Minibinder variants against Xylella fastidiosa ribonuclease 3

The target is the RNase III domain of ribonuclease 3 from Xylella fastidiosa.

Target sequence: ASDYQQRIGYVFTDPSLLLQALRHRSAGTPHNERLEFLGDSVVNLLIAEALFQRWPRADEGALTRARSELVRETSLASIARTMQLGEQLILGPGELKSGGHRRDSILADAVEAVIAAIYLDAD

Starting binder, the initial template: KRAASLRRLAHLLAIFMYRAQYSVIMKDKRLLKSGKAKGKKDKETEKDLADAQTNHAIAAELVEFEQ

Here is the predicted structure of the unmutated complex.
Amino acid sequence: ASDYQQRIGYVFTDPSLLLQALRHRSAGTPHNERLEFLGDSVVNLLIAEALFQRWPRADEGALTRARSELVRETSLASIARTMQLGEQLILGPGELKSGGHRRDSILADAVEAVIAAIYLDAD
Amino acid sequence: KRAASLRRLAHLLAIFMYRAQYSVIMKDKRLLKSGKAKGKKDKETEKDLADAQTNHAIAAELVEFEQ
Repeated sequence: ASDYQQRIGYVFTDPSLLLQALRHRSAGTPHNERLEFLGDSVVNLLIAEALFQRWPRADEGALTRARSELVRETSLASIARTMQLGEQLILGPGELKSGGHRRDSILADAVEAVIAAIYLDAD
Repeated sequence: KRAASLRRLAHLLAIFMYRAQYSVIMKDKRLLKSGKAKGKKDKETEKDLADAQTNHAIAAELVEFEQ
């Protein structure tokens, strides 16, 4: 757990936030769905601001298209795989047996939840 | 303090995006080189590669712009 925090480049003040971010609803409470909800907004904000500052002459349509591509489910799932999140997920036995730790939707949601957890912990 | 934390988080996210898209590029190039894709699956892989190359370039710019 603390080894994983070092690998992703952020060490939590409150590690329970990370544990919540990693828990799929199949594994009980506290699960990551509220963190996912917040994380969707945080990820979009962070990327929108970065694009806005990097390309001040790009029109809104171009910025919107770039953001959409960067934050779509398949992109977030690829990020999750790079972060080796699948190995850290807390899944119920049925979900794990069905390959939930490799499923794009679960992985993407977990990325959003982890970003939200960092956002809250860093505040 | 919050602005600095958000900038750090954005930079971290950009780094992971960069690395993830590079991994997708390498995977898709290998699939296309192997000749195992056929028909519609080959077209899907070519589109995925093009998208990943575009996203990788954008992520690279975001990583470099931090400073």

All structures and binding changes here are computed predictions, not laboratory observations.

The E61F+F65Q form of the binder is predicted to grip the target less tightly. Binder Glu61, in helix 2, forms a salt bridge with target Arg54 and rests against Trp55; phenylalanine touches both but cannot pair charges. Binder Gln65 gains a hydrogen bond to Arg54 while giving up Phe65's contact with target Gln53. The lost salt bridge is a plausible cost, though either substitution could be responsible. The template stays.

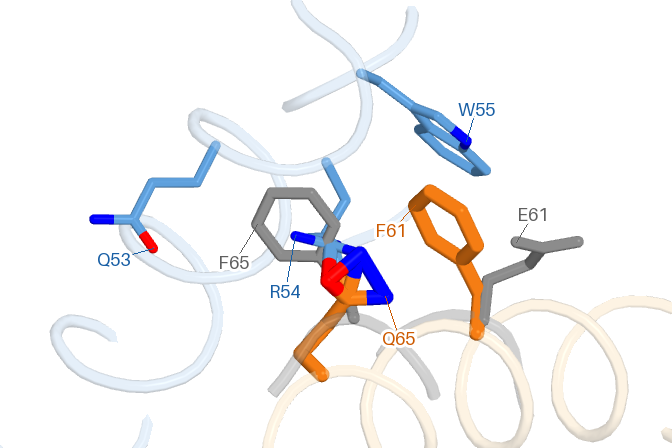
E61F+F65Q beside target Gln53, Arg54 and Trp55, with old side chains gray, new ones orange and target residues blue. In every panel, a dashed line is a polar contact in that particular model; the description keeps to bonds found in a majority of the models.

For mutant R2S, predicted binding is greatly enhanced. Arg2, in the binder's N-terminal loop, trades its salt bridge with target Asp123 for a backbone-to-backbone hydrogen bond. Binder Lys1 now lies against target Tyr119 and hydrogen bonds to the backbone of Tyr119 and Leu120, although binder Gln21 loses its bond to target Ser75. The small serine probably lets the terminus settle closer. This design becomes the template.

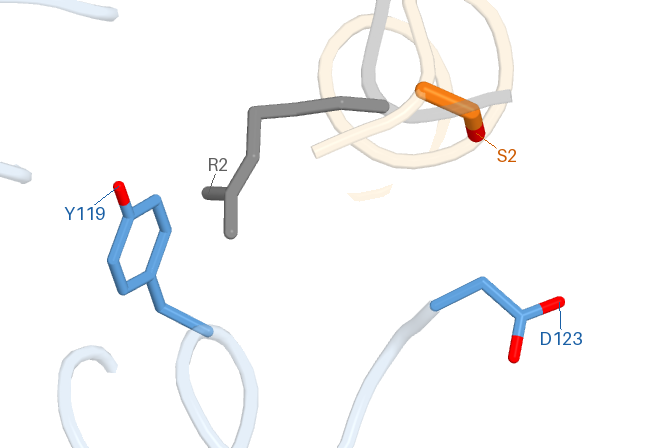
R2S with target Tyr119 and Asp123.

The computed effect of M17K+F65Y on binding, judged against the template, is a large reduction. Binder Met17, in helix 1, sits among target Ile47, Leu70 and Ile79, while Phe65 lies along target Gln53 and Arg54. The variant cannot be placed reliably, so its contacts are unknown, but burying a lysine in that greasy patch is likely costly. Neither substitution is kept.

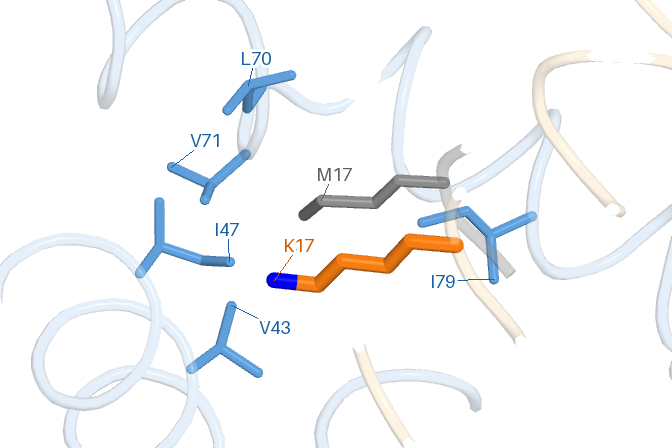
M17K laid onto the template's pose, among target Val43, Ile47, Leu70, Val71 and Ile79.

Here is the call for L6K+F65Y: predicted binding is about flat. In helix 1, binder Leu6 leans on target Tyr119, whereas lysine only grazes target Leu46. Binder Tyr65 keeps the ring's contacts with target Gln53 and Arg54 and adds a hydrogen bond to the Gln53 backbone. Both substitutions may be harmless, or they may offset each other. The template is unchanged.

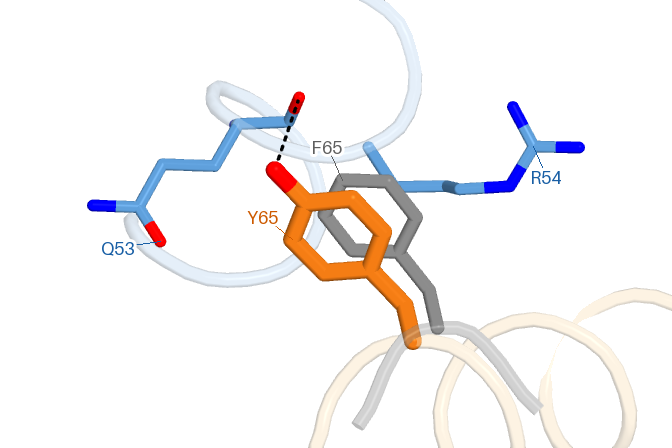
F65Y with target Gln53 and Arg54.

With N55F, modelled affinity is sharply diminished versus the template. Binder Asn55, in helix 2, meets target Glu69 and Leu70, and so does the phenylalanine. Elsewhere, binder Glu61 gains packing against target Arg54, and binder Asp51 no longer sits near the like charge of Glu69. These contacts do not explain the loss; perhaps a bulky ring fits this partly polar spot poorly. Asn55 stays.

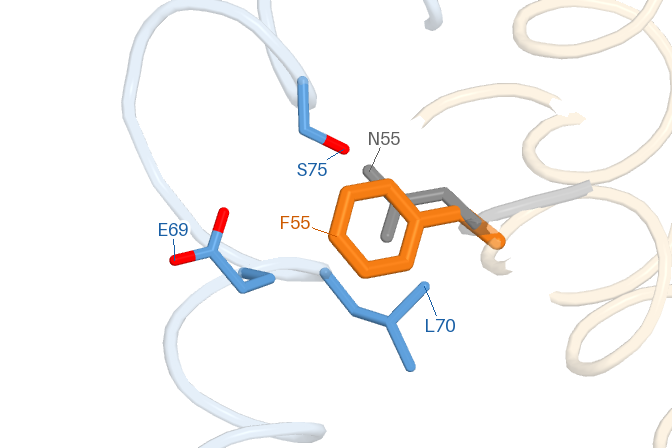
N55F with target Glu69, Leu70 and Ser75.

The L12K+F65E design is expected to hold the target far less tightly. Binder Leu12, in helix 1, only skims target Ile8, Gly9, Tyr10 and Ile118, and Phe65 covers target Gln53 and Arg54. Both substitutions replace a hydrophobic side chain with a charge, but no dependable structure emerges to show which matters more. The design is dropped.

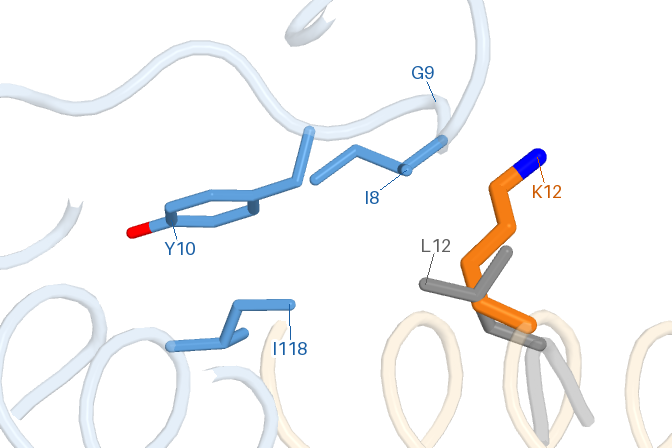
L12K with target Ile8, Gly9, Tyr10 and Ile118.

For mutant M17R, predicted binding is greatly diminished. The binder loses the methionine that nestles against target Ile47, Leu70 and Ile79, and its position on the target becomes uncertain. This substitution comes alone, so it supports the inference from the lysine design that this hydrophobic patch rejects a positive charge. The template keeps Met17.

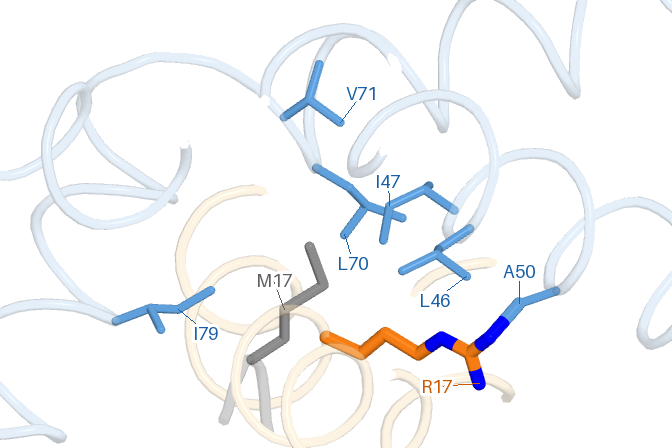
M17R with target Leu46, Ile47, Ala50, Leu70, Val71 and Ile79.

The modelled effect of R8P on binding is a reduction from the template. Binder Arg8 just brushes target Gly9, and proline makes no lasting contact. Other contacts shift: binder Lys1 gains a salt bridge to target Asp123 but loses hydrogen bonds to the Leu120 and Ala122 backbone, and binder Leu62 leaves target Trp55. Proline lacks the amide hydrogen a helix needs, so it may distort helix 1. Arg8 stays.

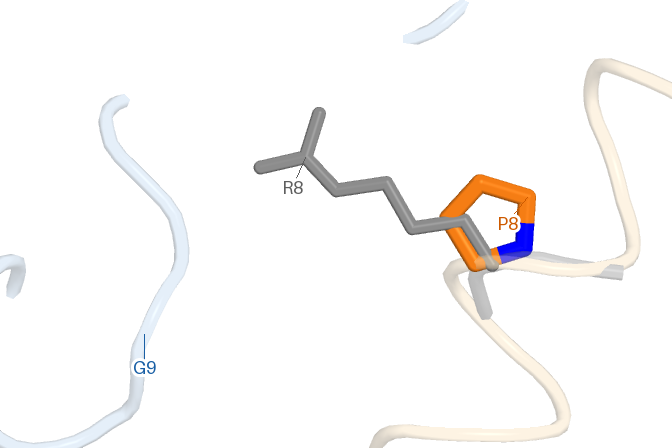
R8P with target Gly9.

The call for K1P+F65D+E66N is that computed binding is roughly flat. Binder Pro1 gives up Lys1's hydrogen bonds to the target backbone but sits against target Tyr119 and Ala122. At the binder's other end, Asp65 loses the contacts with target Gln53 and Arg54, and neither Glu66 nor Asn66 engages the target steadily. Both ends seem tolerant, although compensation is possible. The template stands.

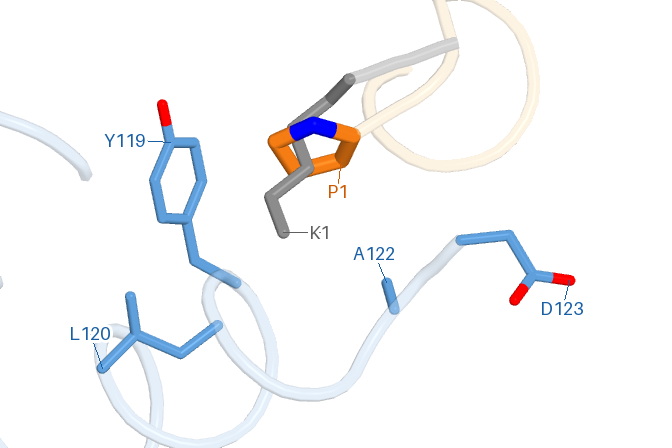
K1P with target Tyr119, Leu120, Ala122 and Asp123.

With A20N+I58L, predicted affinity falls far below the template's. Binder Ala20, in helix 1, fits against target Ser78 and Ile79, and Ile58, in helix 2, touches target Trp55. The variant has no trustworthy bound arrangement. Asparagine may be too large for the alanine's space, or leucine's different branching may suit Trp55 poorly. Neither is carried forward.

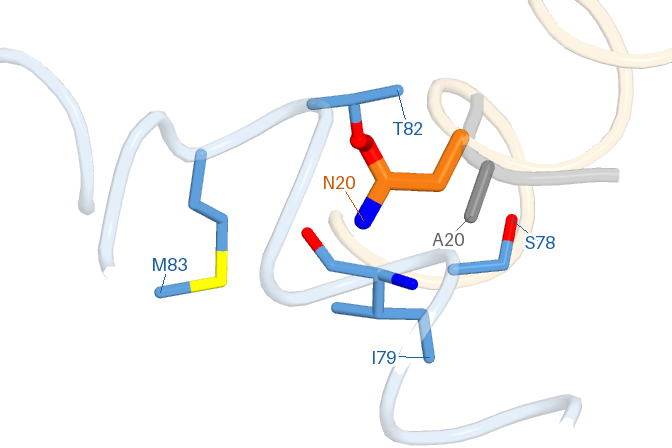
A20N with target Ser78, Ile79, Thr82 and Met83.

The L6F+A20H+D51Y form is predicted to grip much less tightly. In the template, binder Leu6 meets target Tyr119, Ala20 meets target Ser78 and Ile79, and Asp51 lies near target Glu69. All three replacements add bulk, and the new contacts cannot be assigned. A second loss with a larger residue at position 20 suggests crowding there, though neither design isolates it. The template remains.

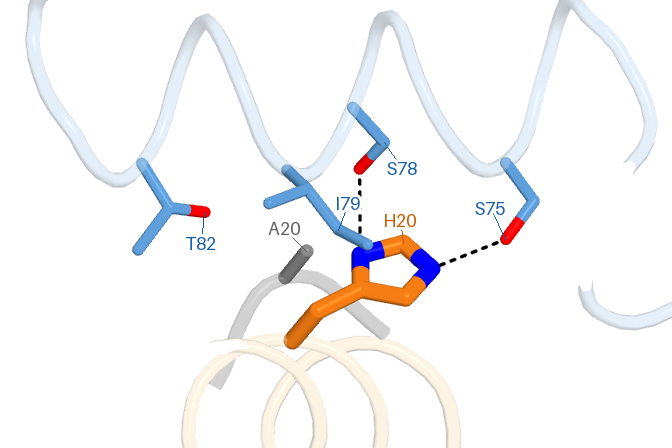
A20H with target Ser75, Ser78, Ile79 and Thr82.

For mutant R19H, modelled binding is essentially preserved. Binder Arg19, in helix 1, rests on target Thr82, while histidine makes only glancing contact with it. That interaction apparently contributes little, and the template keeps its arginine.

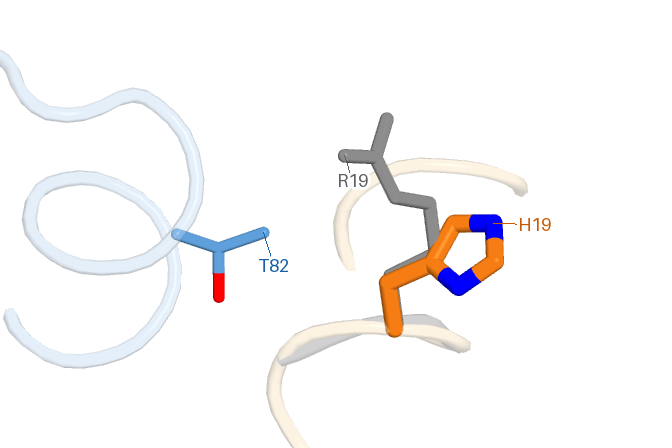
R19H with target Thr82.

The predicted effect of L13I+D42R, judged against the template, is an improvement in binding. In helix 1, binder Leu13 contacts target Val43 and Ile47, whereas isoleucine contacts Ile47 and Ile115. Binder Ala10 loses its contact with target Leu46, as does Met17 with target Ile79. Binder position 42, in helix 2, has no stable target contact in either form. The gain could reflect a better hydrophobic fit or an indirect effect of the charge reversal. Both substitutions enter the template.

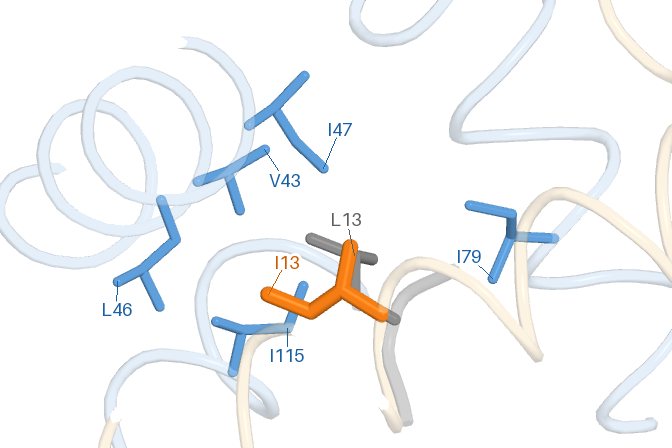
L13I with target Val43, Leu46, Ile47, Ile79 and Ile115.

Here is the call for F16M+D51A+E66L: computed binding is up. Binder Met16, in helix 1, keeps the phenylalanine's contacts with target Ile79 and Met83 but not Ile8. In helix 2, Ala51 removes a negative charge near target Glu69, and binder Asn55 gains contact with that glutamate. Binder Leu66 settles onto target Ala50, which Glu66 scarcely reaches. Less repulsion and added hydrophobic contact are both reasonable explanations, but cannot be separated. All three join the template.

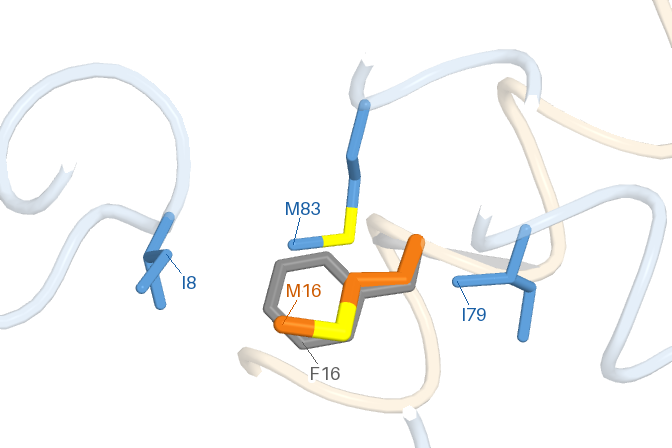
F16M with target Ile8, Ile79 and Met83.

With K1F+M17G+L62Y, expected affinity is severely diminished versus the template. Binder Lys1 normally bonds to the target backbone around Tyr119, Met17 covers target Ile47 and Leu70, and Leu62 sits among target Ala50, Leu51, Arg54 and Trp55. No convincing complex results. Glycine could leave a cavity and weaken helix 1, and tyrosine could overfill the leucine's site, but the blame cannot be divided. None is kept.

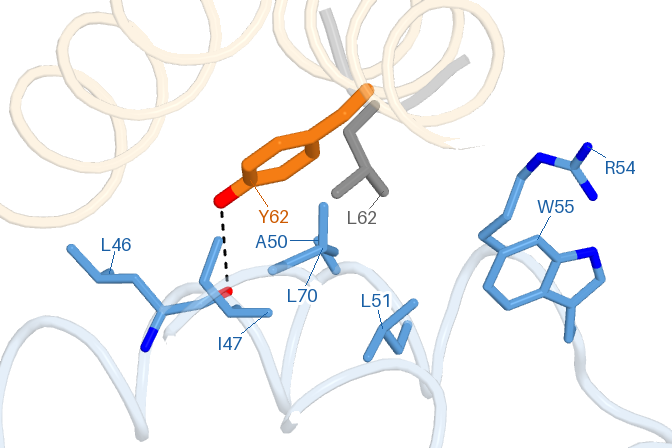
L62Y with target residues including Ala50, Leu51, Arg54 and Trp55.

The M17Q+E61I form is predicted to grip about as tightly as the template. Binder Gln17 loses target Ile47 but touches Leu70 and Ile79 and hydrogen bonds to the Leu70 backbone, so a neutral side chain of methionine's length seems acceptable. Binder Ile61 gives up the salt bridge yet lies against target Arg54 and Trp55, which suggests that the charge pair is not essential. The template does not change.

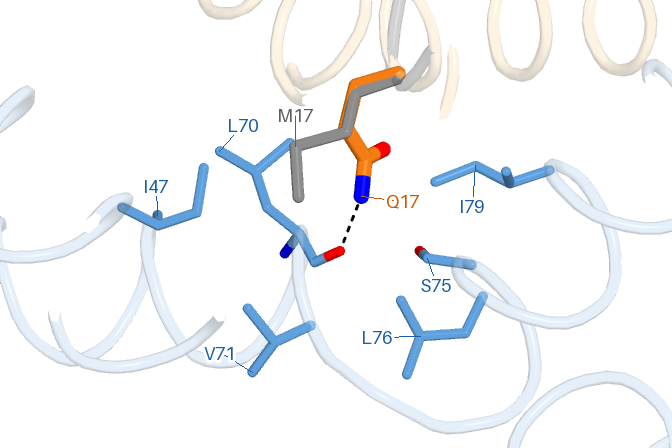
M17Q with target Ile47, Leu70, Val71, Ser75, Leu76 and Ile79.

The best design overall carries R2S+L13I+F16M+D42R+D51A+E66L. It is predicted to bind far better than the starting binder, with a confidently modelled interface.

Its sequence: KSAASLRRLAHLIAIMMYRAQYSVIMKDKRLLKSGKAKGKKRKETEKDLAAAQTNHAIAAELVEFLQ

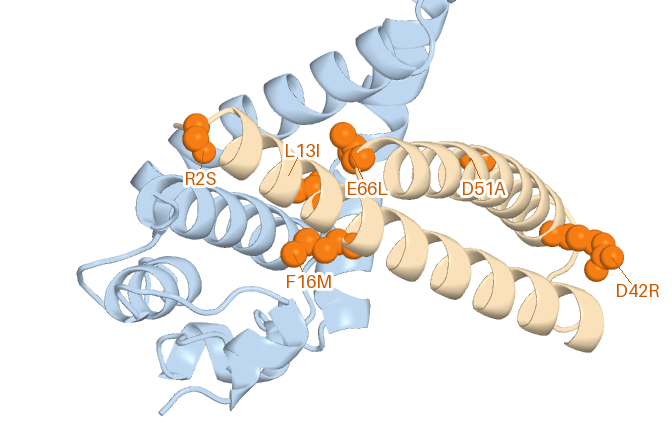
The whole final complex, with the target pale blue, the binder pale orange and side chains that differ from the start as orange spheres.

The predictions favor a binder that presents a mostly hydrophobic face on two helices. On helix 1, Leu6 and Leu9 cover the target around Leu46 and Tyr119, while Ile13, Met16 and Met17 cover target Ile47, Leu70, Ile79, Met83 and Ile115. Binder position 17 appears to need a long, uncharged side chain, and position 20 is probably best kept small.

On helix 2, they favor aliphatic residues at 58, 62 and 66 against the target stretch from Ala50 to Trp55, with Asn55 and a small neutral residue at 51 facing target Glu69. Binder Glu61 pairs with target Arg54, though it and Phe65 can be replaced in some combinations. At the binder's N-terminus, serine at position 2 gives the clearest predicted gain, apparently by allowing hydrogen bonds along the target from Tyr119 to Asp123.

The substitutions to avoid, on these predictions, are a positive charge at binder position 17, phenylalanine at 55 and proline at 8. Larger residues at 20, lysine at 12, glycine at 17 and tyrosine at 62 are also suspect, though each appears only alongside other substitutions.